Scientist: The target is the SseB protein N-terminal domain-containing protein from Microterricola.

Target sequence: MSAARPATALERAIARAQQGSISPVTLLWTLSASEIVLLGMEKPPAGALPSSPFLLEDGAKTLLALFTHEDRAQPFLEANPATAPVSGMTVLTRLPDGLGIIVNPGSRLGCEIPAASISEFVEELLSTVIEGSDHAARADAHAVGLRPRIASPCTAQLV

Starting minibinder: RIIRLRRKGKGKGDDRETKLAEAVAKILKRLAEFFDLEDVKEFAKGFTNYIGNEDFEITVTDD

Folding the sequences together gives this model.
């Protein structure tokens, strides 16, 4: 089972969340504090989100794929050749409503974060870290009073 | 864990910037309850990269 050795702080946080050692909210704070990799069709300006990012669709839900580092993205590069290192904070604050996140799809060190949980966390994030800068104008569509639903688990990754 | 926010250069404190720095330090202090020093330093780097504010530098040390 040690084949899923964590390589980054975020991967260690994911492993801890899968074991129940940290809460989903704590995991989201670690994501916001991490630099991650996005994939897309065109390389964006430095620090910016790709305009055509790699998305996974699963029935009615659409998930933005995030990768903790480039090695985790390797299987998807042929179809999504542009890589973009981006702050997790940037992703969370600019994620369109209704999108969930999947971290490290296909890896045992992955997790899925439902759209509702992200919306609730972003409200707290904006009020805590970037409130009062010019970010409020850029987050005008996302700052909605949503109910806490952070109990959505990484438990599907434990199997 | 000692988390220290340090002003770089000759900028003067903006109340908003000071509150942002305090919020980041508080979040990192909470994360330090769960993670080793090496991980907390990585999280601090992630916040520093996001903020893009060269007026501040975040450092993390053992107690």
């Amino acid at each position: 089972m040690s084949a899923a050795r964590p390589a980054t702080a975020l991967e260690r946080a994911i492993a801890r969340a899968q074991q129940g050692s940290i809460s989903p909210v704590t995991l989201l704070w670690t994501l916001s504090a991490s630099e991650i990799v996005l994939l897309g069709m065109e390389k964006p300006p430095a620090g910016a989100l790709p305009s055509s990012p790699f998305l996974l669709e699963d029935g009615a839900k659409t998930l933005l794929a995030l990768f903790t580092h480039e090695d985790r993205a390797q299987p998807f590069l042929e179809a999504n050749p542009a890589t973009a290192p981006v702050s997790g904070m940037t992703v969370l604050t600019r994620l369109p409503d209704g999108l969930g996140i999947i971290v490290n799809p296909g890896s045992r060190l992955g997790c899925e974060i439902p759209a509702a949980s992200i919306s609730e966390f972003v409200e707290e994030l904006l009020s805590t870290v970037i409130e009062g800068s010019d970010h409020a104008a850029r987050a005008d569509a996302h700052a909605v009073g949503l109910r806490p639903r952070i109990a959505s688990p990484c438990t599907a990754q434990l199997v | 864990r000692i988390i220290r926010l340090r002003r770089k250069g000759k900028g003067k404190g903006d109340d908003r910037e000071t509150k942002l720095a305090e919020a980041v330090a508080k979040i990192l202090k909470r994360l330090a309850e769960f993670f080793d020093l090496e991980d907390v330093k990585e999280f601090a780097k992630g916040f520093t990269n996001y903020i893009g504010n060269e007026d501040f530098e975040i450092t993390v040390t053992d107690d």

Colleague: All structures and outcomes here are computed predictions, not measurements.

Scientist: In the first trial, is binding tighter or looser after K19R and R30M?

Colleague: Tighter, as predicted, so this becomes the parent sequence. In the binder's first helix, Arg30 has no stable contact, whereas Met30 lies against the target's Trp29. A flexible, nonpolar side chain plausibly suits that aromatic ring. Binder position 19 stays disengaged, and its Ile27 loses the target's Thr128. Neither replacement is tested alone.

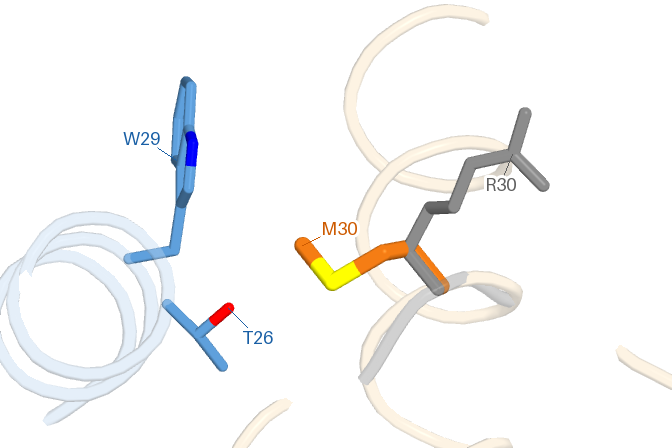
R30M near the target's Thr26 and Trp29, with the old side chain gray, the new one orange and target residues blue. The close-ups each come from a single predicted structure, whose polar contacts are dashed; the text counts only contacts that most of the models share.

Scientist: How do A32S, F34E and F43L alter recognition of the target?

Colleague: Predicted recognition improves, and all three carry forward. Leu43, in the binder's second helix, covers the target's Ala9, Thr30 and Ala33 as phenylalanine did. Binder Glu34 keeps the backbone hydrogen bond to target Arg16 but trades Ile22 for Thr26, while position 32 touches nothing steadily. The binder's Ile27 regains Thr128 and its Leu31 reaches Trp29, so the helices may sit better overall.

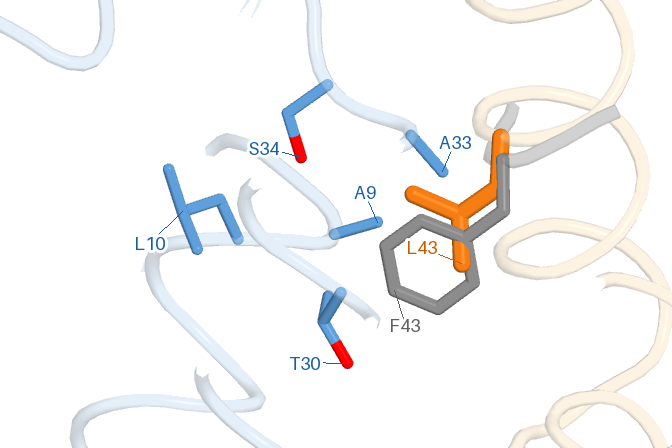
F43L beside the target's Ala9, Thr30 and Ala33.

Scientist: What's the binding verdict on L31V with L43M?

Colleague: Unfavorable: much weaker predicted binding, so the parent sequence stays. Binder Val31 still meets the target's Trp29, and Met43 keeps Thr30 and Ala33 but loses Ala9. Valine is shorter and less suited to helices than leucine, though the contacts hardly explain so large a drop.

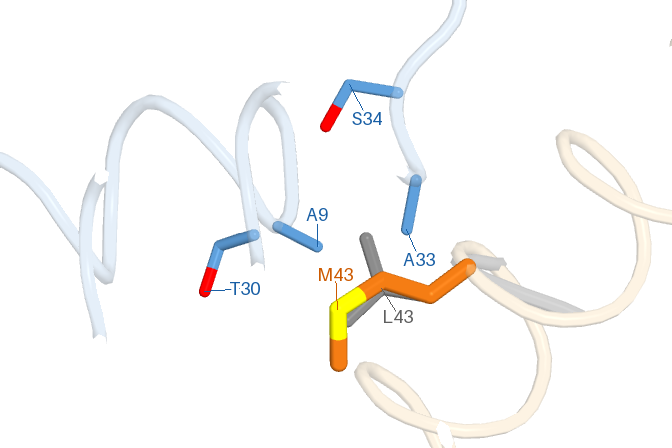
L43M beside the target's Ala9, Thr30 and Ala33.

Scientist: Is D39Y with Y50F an upgrade?

Colleague: No, a large predicted downgrade, with no reliable placement of the binder. In the parent sequence, Asp39 forms a salt bridge with the target's Arg12, and Tyr50 rests on its Ser87 and Met89. These second-helix replacements remove a charge and a hydroxyl, and either loss could matter.

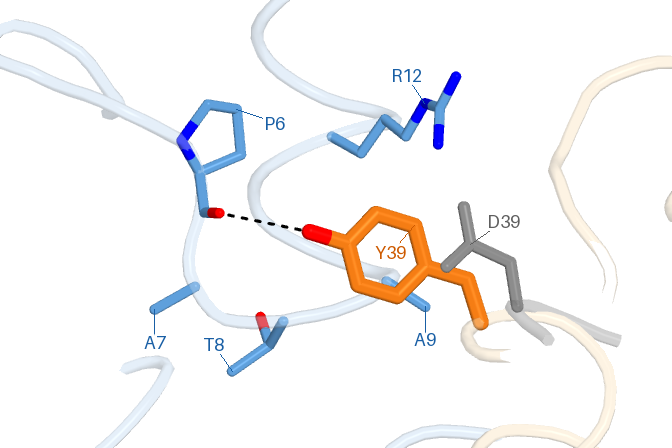
D39Y near the target's Ala9 and Arg12.

Scientist: Is the L43A and F47L variant an improvement or a regression over the parent sequence?

Colleague: A severe regression in predicted binding. Binder Ala43 only grazes the target's Ala33, giving up Ala9 and Thr30. Leu47 also reaches Ala33, but misses Ser32 and Met89, which the phenylalanine ring covered. Shrinking both probably leaves this nonpolar patch underfilled.

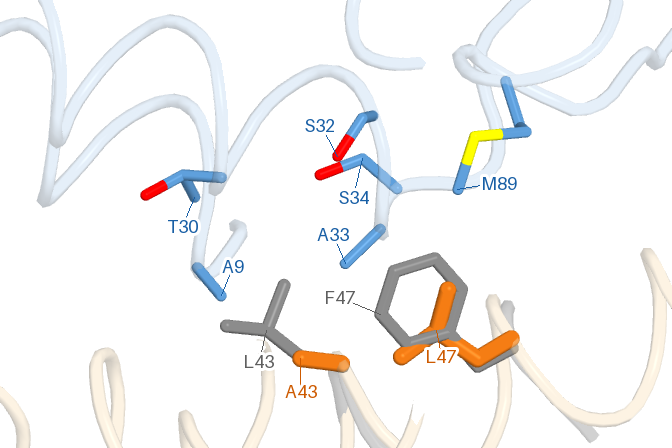
L43A and F47L with the target's Ala9, Thr30, Ala33 and Met89.

Scientist: Tighter or looser after L20M and E42N?

Colleague: Far looser, by prediction. Binder Met20 keeps leucine's contact with the target's Val129. The visible loss is in the second helix: Glu42 touches the target's Thr8 and Ala9, hydrogen-bonds to the Ala9 backbone and pairs with Arg12. Shorter, neutral Asn42 keeps none of this, making it the likelier cause.

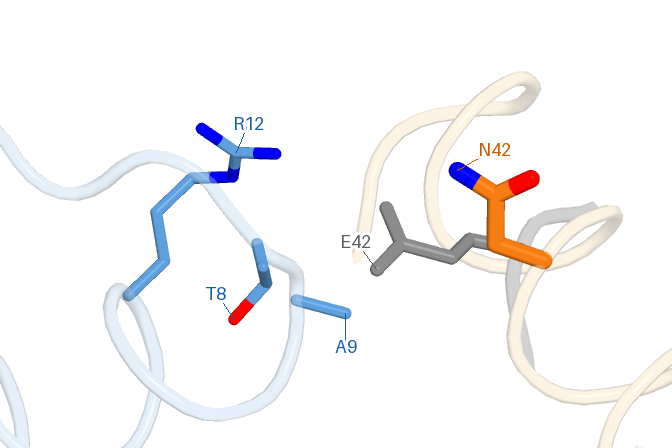
E42N near the target's Thr8, Ala9 and Arg12.

Scientist: What do F35W and D39L do to recognition?

Colleague: It worsens sharply in the prediction, and no dependable bound arrangement emerges. Phe35, in the loop between the binder's helices, normally sits against the target's Ala13 and Thr30, where tryptophan may be too bulky. Leucine also cannot replace Asp39's salt bridge to target Arg12.

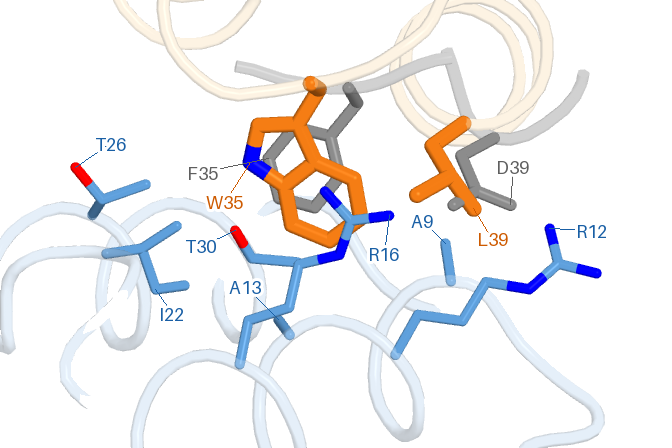
F35W and D39L with the target's Arg12, Ala13 and Thr30.

Scientist: And the verdict on L43M with Y50E?

Colleague: Unfavorable: much weaker expected binding, with the binder's position left uncertain. Glutamate puts a charge where the ring of binder Tyr50 lay against the target's Ser87 and Met89, probably a poor substitute. But the replacement at binder position 43, which faces Thr30 and Ala33, could contribute too.

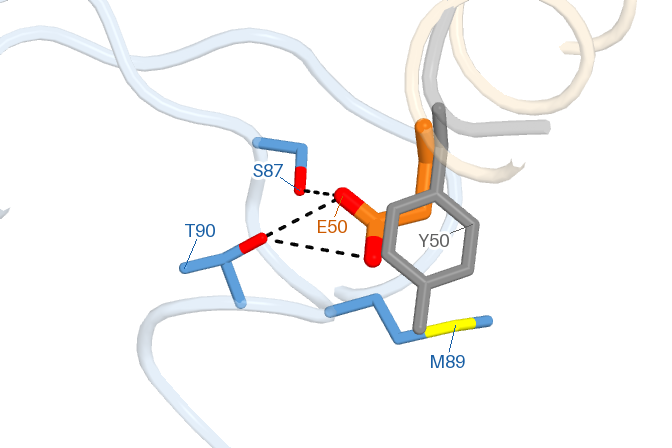
Y50E near the target's Ser87, Met89 and Thr90.

Scientist: Do E34F, F47L and E54D make an upgrade?

Colleague: No, a predicted downgrade. Binder Phe34 keeps the target's Arg16 and Thr26 and adds Ile22, while loop position 54 stays out of contact. However, Leu47 again misses the target's Ser32 and Met89, and binder Glu42 loses its salt bridge to Arg12. Those losses may outweigh the added contact.

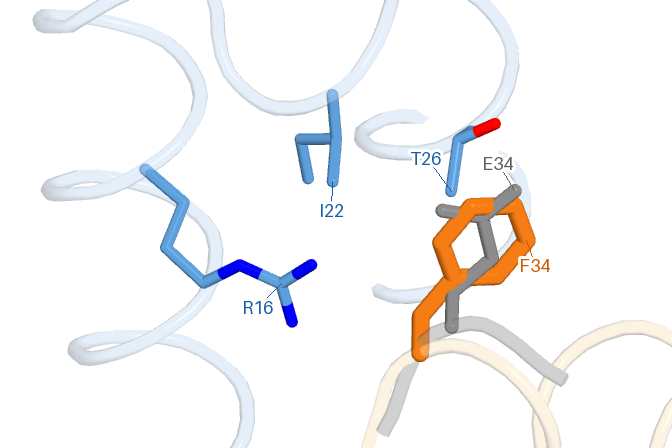
E34F beside the target's Arg16, Ile22 and Thr26.

Scientist: Improvement or regression with L20I and L43D?

Colleague: A large predicted regression, without a trustworthy bound structure. Aspartate brings a charge to where binder Leu43 covers the target's Ala9, Thr30 and Ala33, and burying it there would be costly. Isoleucine is a milder change for binder Leu20, beside target Val129, though its share is unknown.

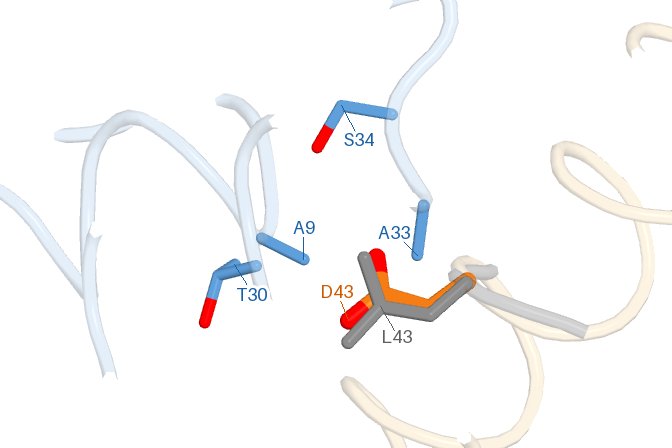
L43D laid onto the earlier design's pose, near the target's Ala9, Thr30 and Ala33.

Scientist: Is binding tighter or looser with I27G and L31T?

Colleague: The prediction is much looser. Binder Ile27 spans the target's Trp29 and Thr128, but glycine merely brushes Trp29. Thr31 keeps Trp29 and adds Thr26, yet is smaller and more polar than leucine. Both replacements probably weaken the first helix and its nonpolar face, and binder Phe47 also slips off target Met89.

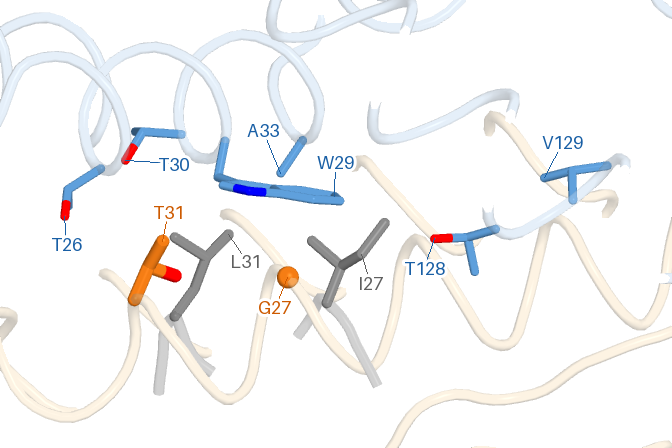
I27G and L31T with the target's Thr26, Trp29 and Thr128.

Scientist: How does recognition respond to L31M and D39E?

Colleague: Predicted recognition worsens greatly, and the binder finds no convincing placement. Both replacements look conservative, but lengthening binder Asp39 could misalign its salt bridge with the target's Arg12, and methionine may fit Trp29 less well than Leu31 does. Keeping the charge and nonpolar character appears insufficient.

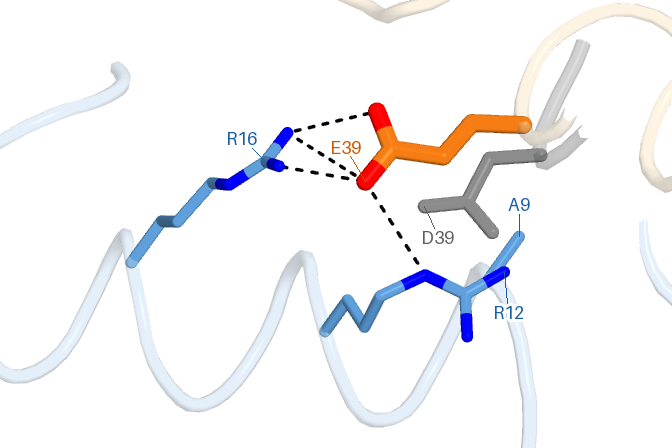
D39E near the target's Ala9, Arg12 and Arg16.

Scientist: What's the verdict on E34M with G46A?

Colleague: Unfavorable: far weaker modelled binding. Binder Met34 keeps glutamate's contacts with the target's Arg16 and Thr26. In the second helix, Gly46 only skims the target's Ala33 and Glu35, whereas Ala46 presses on Ser34 and Glu35. Binder Asn49 loses its hydrogen bond to Glu35, so the added methyl may crowd a close approach.

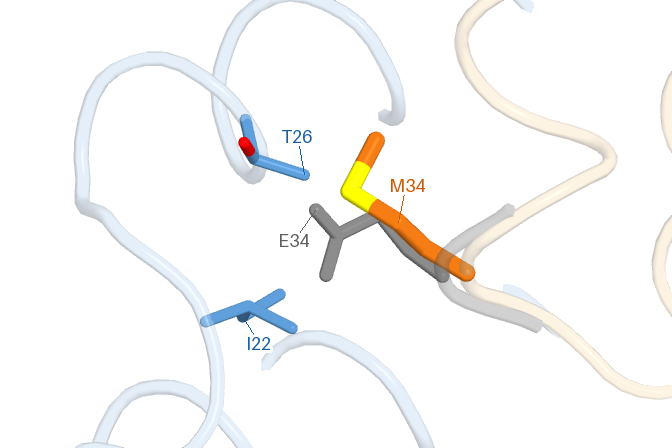
E34M beside the target's Ile22 and Thr26.

Scientist: Is I27V with L43R an upgrade?

Colleague: No, a steep predicted downgrade, with no credible docking. Arginine brings length and charge to the patch that binder Leu43 fills, around the target's Ala9 and Ala33. Together with the aspartate result, that suggests neither charge suits it. Valine also shortens binder Ile27's reach toward target Trp29 and Thr128.

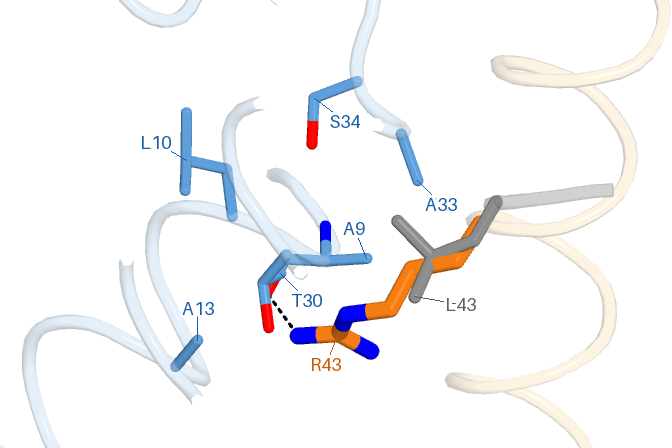
L43R near the target's Ala9, Thr30 and Ala33.

Scientist: Is A25V with L43M an improvement or a regression?

Colleague: A predicted improvement, and the new parent sequence. Binder position 25, in the first helix, has no steady target contact before or after, and Met43 again keeps Thr30 and Ala33 without Ala9. The binder's Glu34 gains a hydrogen bond to target Thr26, which its Phe35 now touches too. Methionine can therefore work at 43, shifting suspicion for the earlier losses toward L31V and Y50E, although Val25 might be compensating indirectly.

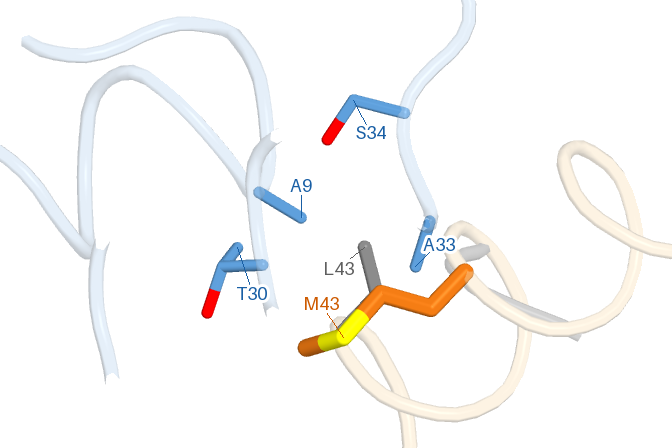
L43M with the target's Ala9, Thr30, Ala33 and Ser34.

Scientist: Tighter or looser after I27M and E34Q?

Colleague: Much looser, as computed. Binder Met27 keeps the target's Trp29 and Thr128, but binder Met30 loses Trp29. Gln34 retains the backbone bond to target Arg16 while losing glutamate's hydrogen bond and packing with Thr26. Either disturbance could be responsible.

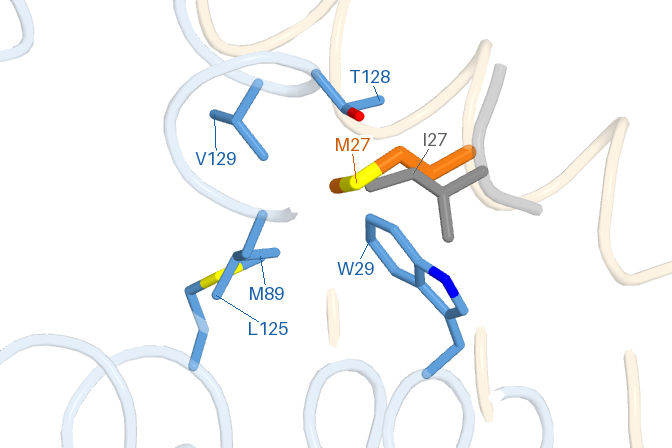
I27M beside the target's Trp29, Thr128 and Val129.

Scientist: Which design comes out best overall?

Colleague: The one carrying K19R, A25V, R30M, A32S, F34E and, by way of leucine, F43M. Its predicted binding is far better than the starting design's, and its interface is modelled with confidence.

Final sequence: RIIRLRRKGKGKGDDRETRLAEAVVKILKMLSEEFDLEDVKEMAKGFTNYIGNEDFEITVTDD

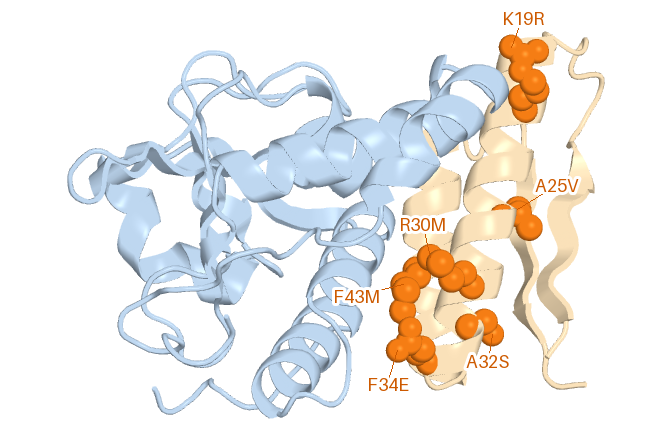
The whole final complex, with the target pale blue, the binder pale orange and side chains that differ from the start as orange spheres.

Scientist: So what does this target want from a binder?

Colleague: The predictions favor nonpolar packing anchored by well-placed acids. On the binder's first helix, Ile27, Met30 and Leu31 gather around the target's Trp29, while Leu20 and Ala23 meet Val129. Binder Glu34 hydrogen-bonds to target Thr26 and, through the backbone, Arg16, with Phe35 alongside on Ala13 and Thr26.

On the second helix, they favor Asp39 and Glu42 paired with the target's Arg12, methionine or leucine at 43 over Thr30 and Ala33, and aromatic Phe47 and Tyr50 against Met89. Keeping binder Gly46 seems to leave room for Asn49 to bond with target Glu35.

They disfavor charge at binder positions 43 or 50, smaller side chains at 27, 31 or 47, and disturbing the acids at 39 and 42, even by lengthening Asp39. Since every trial combines replacements, these preferences for individual positions remain inferences.